The target is bacterial mannose-6-phosphate isomerase.

Target sequence: MSEINQLGKVYERPWGTYQTINFTDKSQTKIITVKPQGQLSLQKHFKRAEHWVVVTGRPTITVDDNVREYNVGEHIFIPKEAVHRLENFTDSDIQIIEVQVGDYLGEDDIVRLEDIYKRS

Starting antibody Fv, with heavy (HC) and light (LC) chains each numbered sequentially: VH: QVQLVQSGAEVKKPGASVKVSCKGSGYTFTDYEIHWVRQAPGQRLEWIGEIFPRVDWTKYNQKFKGRVTLTVDISASTAYMELSSLRSEDTAVYYCARAILSRPLLGVFDIWGQGTLVTVSS VL: DVVMTQSPLSLPVTPGEPASISCRSSQSLLSLVLGRKLNWYLQKPGQSPQLLIYGASNRASGVPDRFSGSGSGTDFTLKISRVEAEDVGVYYCMQNVQSPYTFGQGTKVEIK

Predicted starting complex, target first:
Amino acid sequence: MSEINQLGKVYERPWGTYQTINFTDKSQTKIITVKPQGQLSLQKHFKRAEHWVVVTGRPTITVDDNVREYNVGEHIFIPKEAVHRLENFTDSDIQIIEVQVGDYLGEDDIVRLEDIYKRS
Amino acid sequence: QVQLVQSGAEVKKPGASVKVSCKGSGYTFTDYEIHWVRQAPGQRLEWIGEIFPRVDWTKYNQKFKGRVTLTVDISASTAYMELSSLRSEDTAVYYCARAILSRPLLGVFDIWGQGTLVTVSS
Amino acid sequence: DVVMTQSPLSLPVTPGEPASISCRSSQSLLSLVLGRKLNWYLQKPGQSPQLLIYGASNRASGVPDRFSGSGSGTDFTLKISRVEAEDVGVYYCMQNVQSPYTFGQGTKVEIK
């Protein structure tokens, strides 16, 4: 039985929070907030693509071999299977809106290639 | 203790299909990809494709797309490779291999099955 | 497809001598995020391949320190500082930077 995010519930992680704000049959929309110096895992997923819009702050975003800082209002496309990471090296929270699109949106599709909070 | 055990050798006629099994044990089957590689006599190793059991995701070498199907049975911890429309040049040893999904070993084949000889002869 | 070219294809050695195997790729194997996506496998007589080196230069668990890998971009080398009888077999380089994953032709190391 795969775990399904509860609509509206804020989930806490070492790097910040995420919250699913909308579901459809083929989409999930999340708010992701990353506290200062927070780093999500380097990850990929096979069954979904993602579209990110920067709402607050200046995150550092990796998509495959492209690593750069992004400004408020910029859009980032993450294709299926692309290696990606969201990081906050600033002194303020950053926030993105993430729209996932695909036939399967379960959290067990996430493969974490590196996670600094799970070491040892 | 971690091992991949493959089904036995097969002899097939041209035009037939073959299905090779690969049973994993000693590890969490859904945490790793299974890749398939073959070695024809006197030839280099050739990658066929990959499957991620957790979400039943596949990718195929274009040379085999349309003739190969990779599947899994999670409850049996077993991966399958089916190759159809066999020709004499498909005679080879077919291997399954487990691939690691985290750094620093990402995509590395750390455990291989013993190999399955498939002979295609008229 | 990324073409992998090994040399030599046959390498007879005297026990205790060094051996060196070259592998060249038609494209860079460097992922700026994931590192060098070049691996070495040894297939001993009658056995399945086994991992020796990953990420161009890292020895897999249990691999003796007489094995070392090096290289960058498109040119890679596997060295055996002193060949032992148990080192006979066929050595393959493999790229996993992009699909389809591809192997070199193999280098057969044997005792002369």

All structures and binding outcomes here are computed predictions, with no experimental measurement behind them.

## Variant 1: HC 106

Methionine goes in place of HC Leu106, which rests against target Leu113. The variant ranks lower than the starting design, which remains the baseline. No reliable binding pose emerges; branched leucine may fit this hydrophobic spot better than flexible methionine.

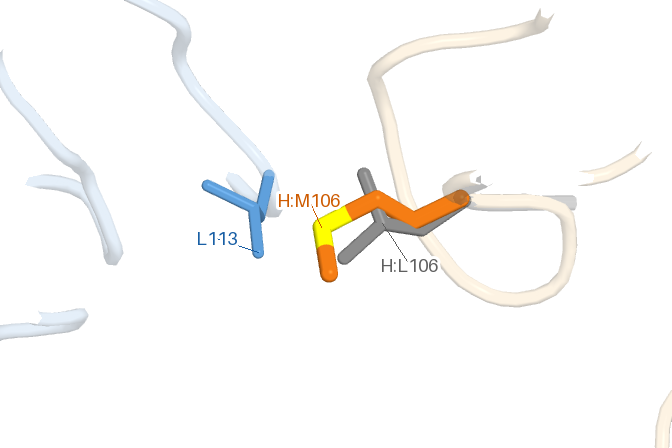
Methionine (orange) in place of HC Leu106 (gray), beside target Leu113 (blue). Each close-up shows one of several predicted models, with close polar atoms joined by dashes; the text counts only contacts that most of the models share.

## Variant 2: HC 57 and 101

Tyrosine replaces HC Trp57, which touches target Phe46 and hydrogen-bonds to Glu81, and aspartate replaces HC Leu101, which touches target Val111. Predicted affinity falls sharply, and the pose is uncertain. A smaller ring or a charge against valine could each be responsible.

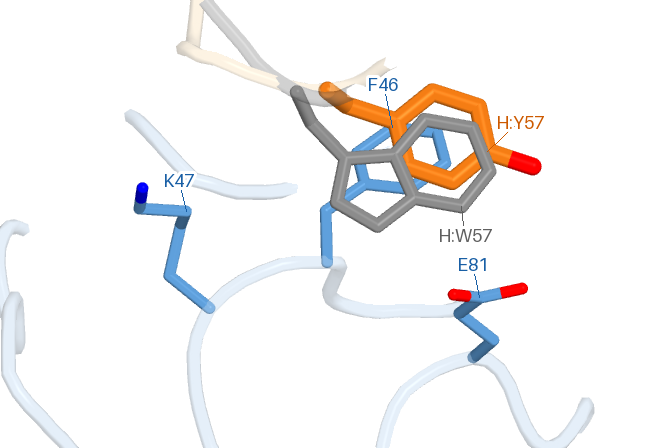
Tyrosine in place of HC Trp57, with target Phe46, Lys47 and Glu81.

## Variant 3: HC 57, LC 31 and 33

This variant has arginine in place of HC Trp57, tryptophan in place of LC Ser31 and phenylalanine in place of LC Val33. Both original LC residues hydrogen-bond to target Asp65, the valine through its backbone while also touching target Leu42. The predicted loss is large. No dependable pose results, but LC crowding or losing the ring against target Phe46 is a plausible cause.

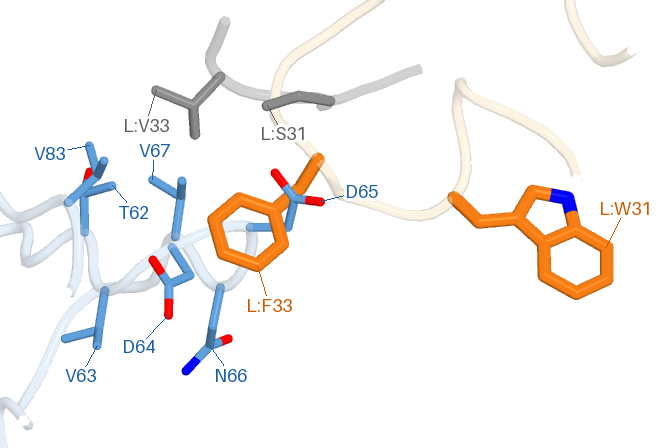
Tryptophan and phenylalanine in place of LC Ser31 and Val33, overlaid on the baseline pose near target Asp64, Asp65 and Val83.

## Variant 4: LC 31 and 33

The same two partners of target Asp65 change, with aspartate in place of LC Ser31 and alanine in place of LC Val33. The design ranks far lower and cannot be placed reliably. Aspartate may repel target Asp65, and alanine offers target Leu42 less surface.

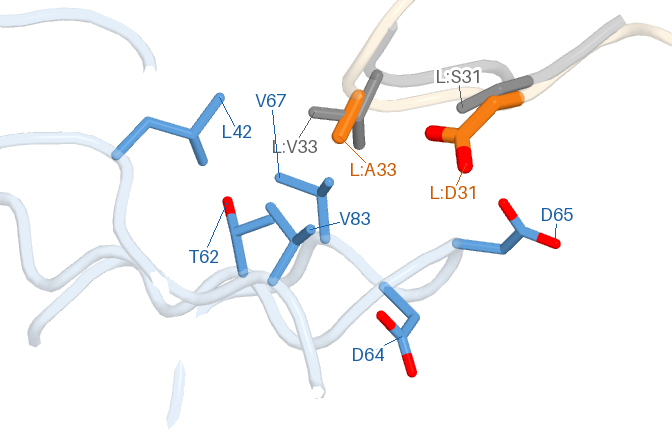
Aspartate and alanine in place of LC Ser31 and Val33, near target Leu42 and Asp65.

## Variant 5: LC 31

Arginine goes in place of LC Ser31, a hydrogen-bond partner of target Asp65. Predicted affinity rises, and this becomes the baseline. Arginine only grazes Asp65, and LC Val33 loses its backbone bond there, so the contacts do not explain the gain. Longer-range attraction to the acidic loop might.

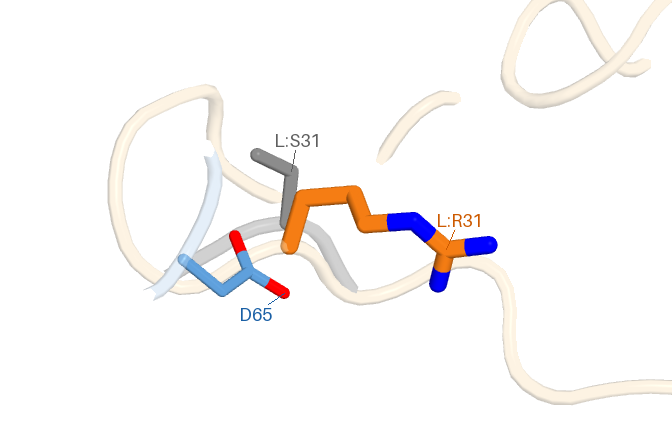
Arginine in place of LC Ser31, beside target Asp65.

## Variant 6: HC 57, 101 and 106

Phenylalanine replaces HC Trp57 (on target Phe46 and Glu81), valine replaces HC Leu101 (on target Val111), and tyrosine replaces HC Leu106 (on target Leu113). Predicted affinity is about level, so the baseline stays.

All three keep their partners. Target Lys44 gains a hydrogen bond from the tyrosine and a salt bridge from HC Glu33, while HC Val55 loses its backbone bond to target Lys47. Gains and losses may cancel.

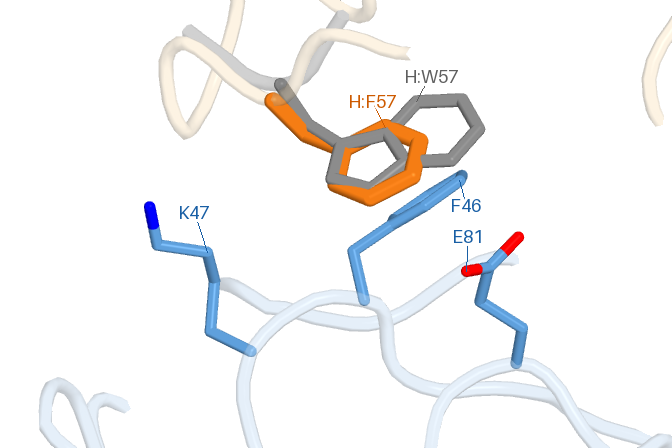
Phenylalanine in place of HC Trp57, with target Phe46, Lys47 and Glu81.

## Variant 7: HC 54

Asparagine goes in place of HC Arg54, which hydrogen-bonds to the backbone of target Asp108 and Ile110. The substitution is expected to reduce affinity greatly. Asparagine hardly reaches Asp108 and makes neither bond, suggesting that this acidic loop needs a long, positive donor.

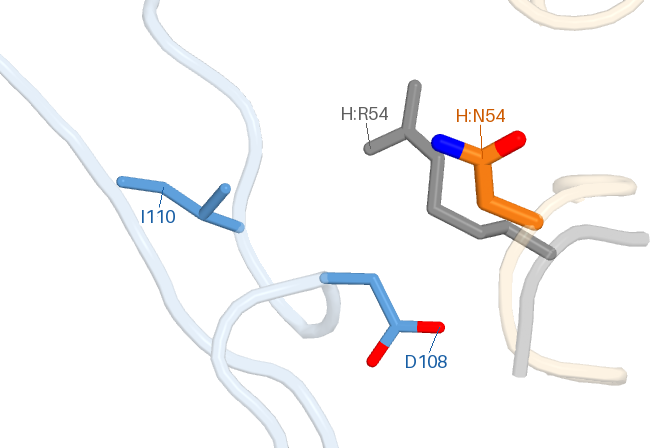
Asparagine in place of HC Arg54, with target Asp108 and Ile110.

## Variant 8: HC 55

Tyrosine goes in place of HC Val55, which nestles among target Phe46, Lys47, Tyr104 and Asp109. A large predicted loss follows, with no trustworthy pose. The ring is probably too big for this enclosed space.

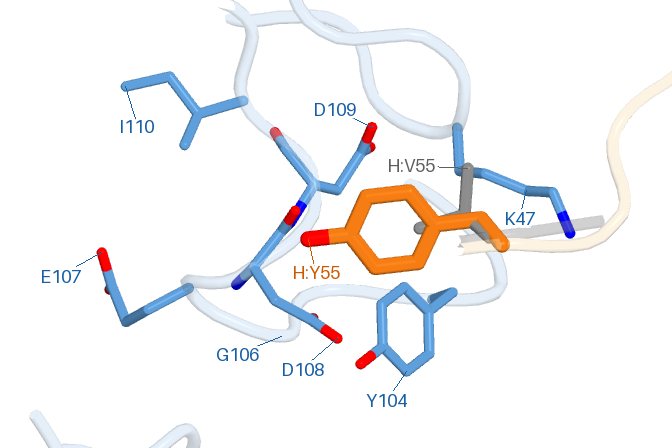
Tyrosine in place of HC Val55, overlaid on the baseline pose near target Lys47, Tyr104 and Asp109.

## Variant 9: HC 55 and 103, LC 31

Isoleucine replaces HC Val55 in that same space. Lysine replaces HC Arg103, which has a backbone bond to target Leu113 and a salt bridge to Glu114, and glutamine replaces LC Arg31 near target Asp65. The combination ranks higher and becomes the baseline.

Isoleucine trades target Tyr104 for Asp108, and HC Trp57 gains contact with target Lys47. Lysine and glutamine preserve their predecessors' contacts. A slightly fuller fit at HC 55 may help, though no substitution is isolated here.

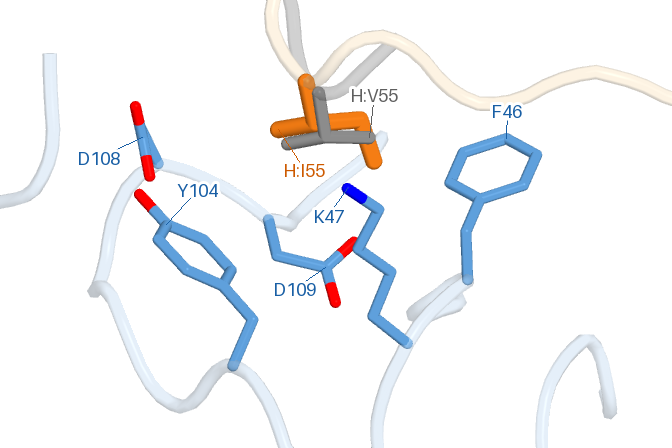
Isoleucine in place of HC Val55, among target Phe46, Lys47, Tyr104, Asp108 and Asp109.

## Variant 10: HC 33, LC 31

Methionine goes in place of HC Glu33, which skims target Phe46, and arginine in place of LC Gln31, which skims target Asp65. The result is a predicted gain, and both carry forward into the baseline. Each new side chain settles against its partner. Nonpolar methionine plausibly suits the aromatic ring and arginine the acid, but their shares are unknown.

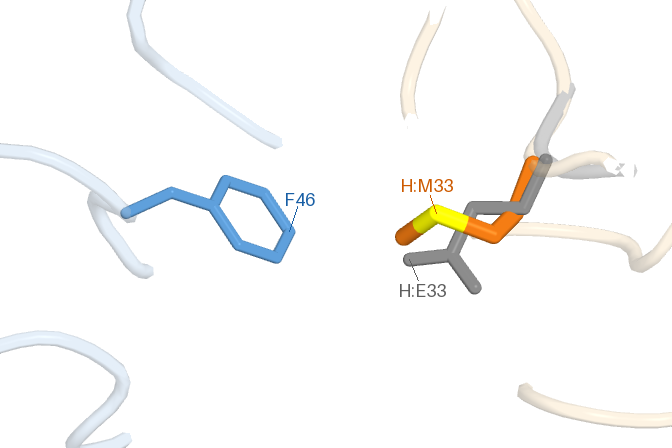
Methionine in place of HC Glu33, beside target Phe46.

## Variant 11: HC 57, LC 31

Methionine replaces HC Trp57, which spans target Phe46, Lys47 and Glu81, and lysine replaces LC Arg31 on target Asp65. Predicted affinity falls steeply. Lysine forms a salt bridge to Asp65, but methionine retains only Phe46, and HC Arg54 and Ile55 each lose a hydrogen bond. The broad ring may brace its whole loop.

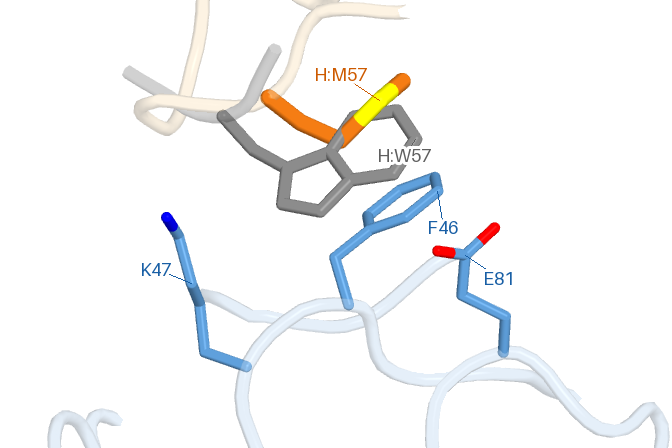
Methionine in place of HC Trp57, with target Phe46, Lys47 and Glu81.

## Variant 12: HC 54, LC 31

Lysine replaces HC Arg54, the donor to target Asp108 and Ile110, and histidine replaces LC Arg31 on target Asp65. This pair ranks lower. Lysine keeps both hydrogen bonds but no longer lies against Asp108, while histidine touches target Asp64 and hydrogen-bonds to Asp65. Lost packing or histidine's weaker charge could account for it.

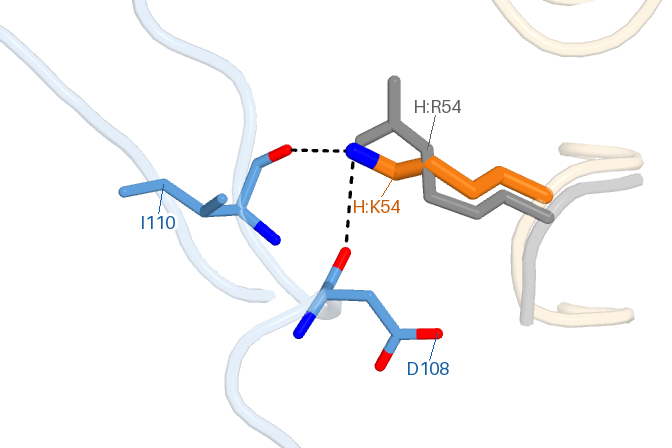
Lysine in place of HC Arg54, with target Asp108 and Ile110.

## Variant 13: HC 103, LC 33 and 34

Tyrosine replaces HC Lys103, the partner of target Leu113 and Glu114. Threonine replaces LC Val33 on target Leu42, and proline replaces LC Leu34, which brushes target Leu42, Val83 and Leu113. Together they are expected to reduce affinity substantially.

Tyrosine touches Glu114 but loses the salt bridge and the backbone bond to Leu113. Threonine shifts to target Asp64 and Val83, and proline takes over Leu42. The lost bonds or a reshaped LC loop may be the cause.

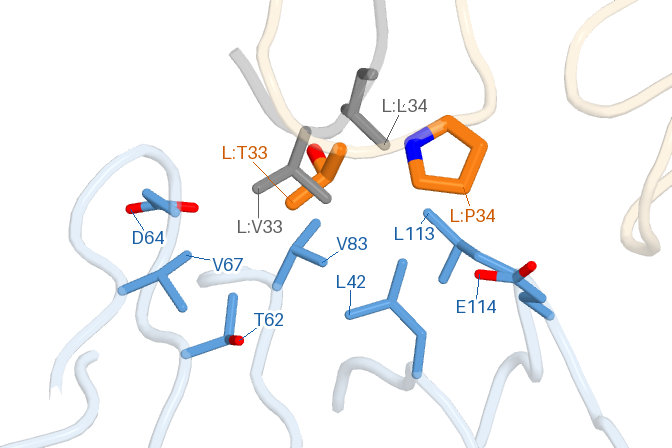
Threonine and proline in place of LC Val33 and Leu34, near target Leu42, Asp64 and Val83.

## Variant 14: HC 54 and 59, LC 32

Valine replaces HC Arg54 at target Asp108 and Ile110, serine replaces HC Lys59, salt-bridged to target Glu81, and alanine replaces LC Leu32 on target Asp65. The variant ranks far below the baseline. Alanine keeps its contacts, but valine only rests on Asp108 and serine finds no lasting partner, which points to the lost polar HC interactions.

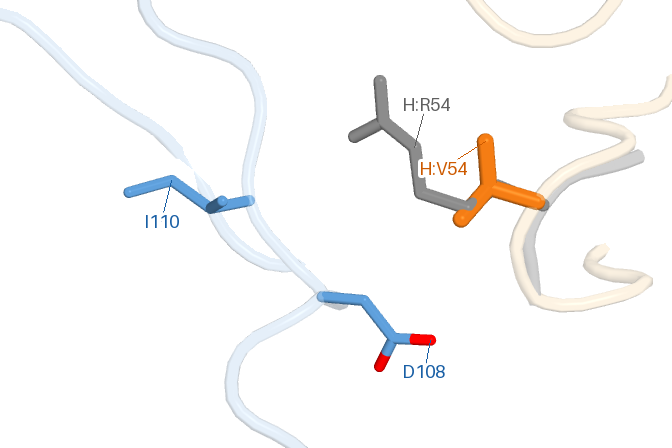
Valine in place of HC Arg54, with target Asp108 and Ile110.

## Variant 15: HC 33, 52 and 57

Three residues on target Phe46 change: glycine in place of HC Met33, leucine in place of HC Phe52 (also on target Val111) and tyrosine in place of HC Trp57. The predicted loss is large, and the binding mode is unresolved. Shrinking all three probably leaves Phe46 poorly covered.

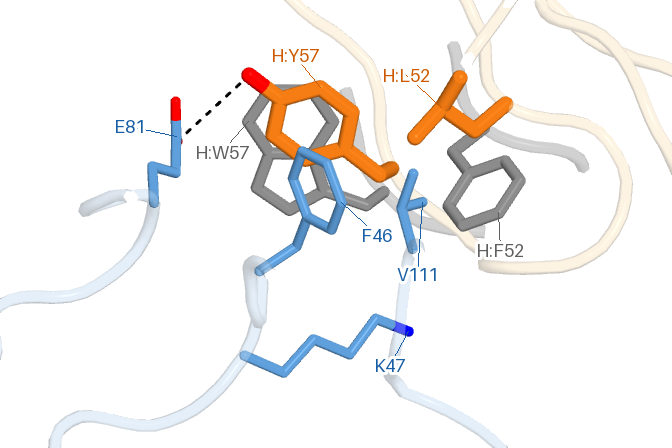
Leucine and tyrosine in place of HC Phe52 and Trp57, with target Phe46, Lys47, Glu81 and Val111.

## Variant 16: HC 102 and 103

Glycine goes in place of HC Ser102 and arginine in place of HC Lys103, both of which touch target Leu113. Predicted affinity falls. Arginine retains lysine's contacts, whereas glycine scarcely meets target Arg112 and Leu113, so reduced packing or a looser loop may contribute.

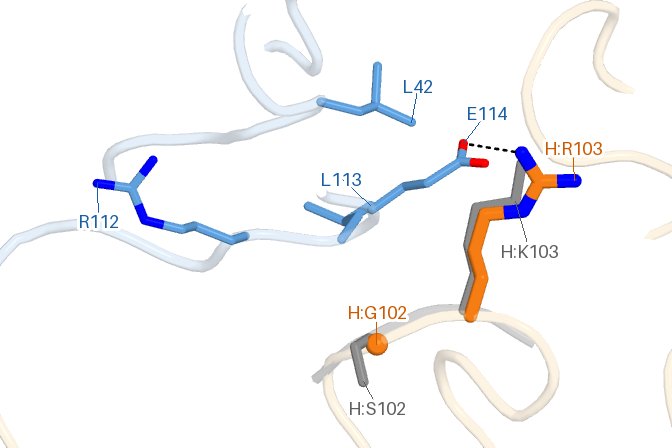
Glycine and arginine in place of HC Ser102 and Lys103, near target Arg112, Leu113 and Glu114.

## Variant 17: LC 34

Isoleucine goes in place of LC Leu34, in marginal contact with target Leu42, Val83 and Leu113. Predicted affinity is essentially unchanged, and the baseline stays. Isoleucine sits against Val83 and LC Val33 reaches target Thr62, but LC Arg31 loses its packing with target Asp65, perhaps an even trade.

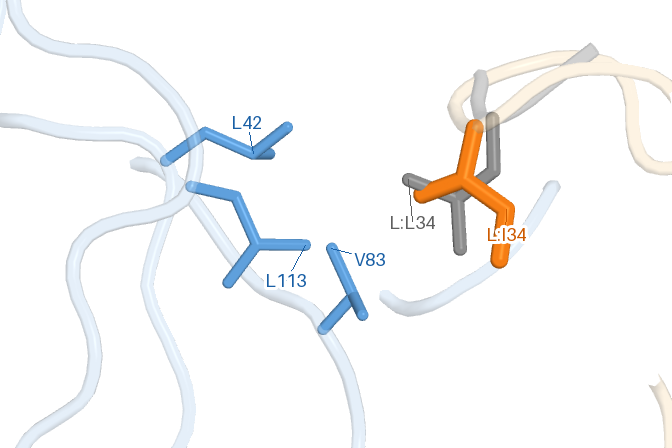
Isoleucine in place of LC Leu34, with target Leu42, Val83 and Leu113.

## What the predictions favor

The best design is variant 10, which ranks far higher than the start and differs by HC Met33, Ile55 and Lys103 and LC Arg31.

Final sequence: VH: QVQLVQSGAEVKKPGASVKVSCKGSGYTFTDYMIHWVRQAPGQRLEWIGEIFPRIDWTKYNQKFKGRVTLTVDISASTAYMELSSLRSEDTAVYYCARAILSKPLLGVFDIWGQGTLVTVSS VL: DVVMTQSPLSLPVTPGEPASISCRSSQSLLRLVLGRKLNWYLQKPGQSPQLLIYGASNRASGVPDRFSGSGSGTDFTLKISRVEAEDVGVYYCMQNVQSPYTFGQGTKVEIK

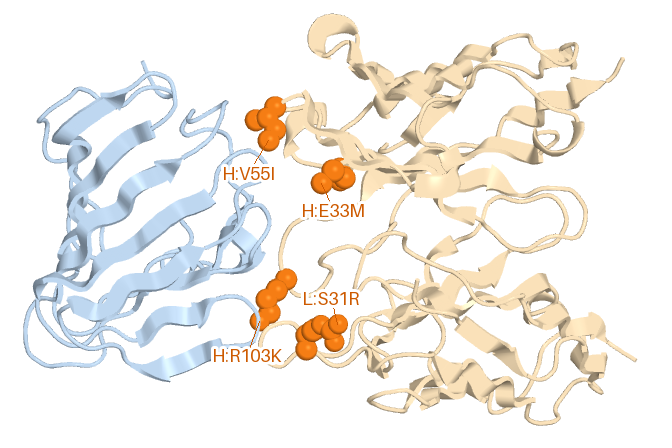
The final complex, with the target pale blue, the binder pale orange and the substituted side chains as orange spheres.

The predictions favor a nonpolar cover for target Phe46, built from HC Met33, Phe52, a medium branched residue at HC 55 and an aromatic at HC 57, where tryptophan serves and phenylalanine appears tolerated. Hydrophobic residues at HC 101 and 106, with HC Ser102, cover target Val111 and Leu113.

Around this core, they favor long, positive side chains facing acidic regions: HC Arg54 at the backbone of target Asp108 and Ile110, HC Lys59 at target Glu81, lysine or arginine at HC 103 for target Glu114, and LC Arg31 near target Asp65. LC Leu32 and Val33 add contacts with target Asp65 and Leu42.

Single substitutions argue against a short residue at HC 54, a bulky ring at HC 55 and methionine at HC 106. Combined substitutions warn, less directly, against thinning the cover on target Phe46, placing acids at HC 101 or LC 31, and giving up the salt bridges.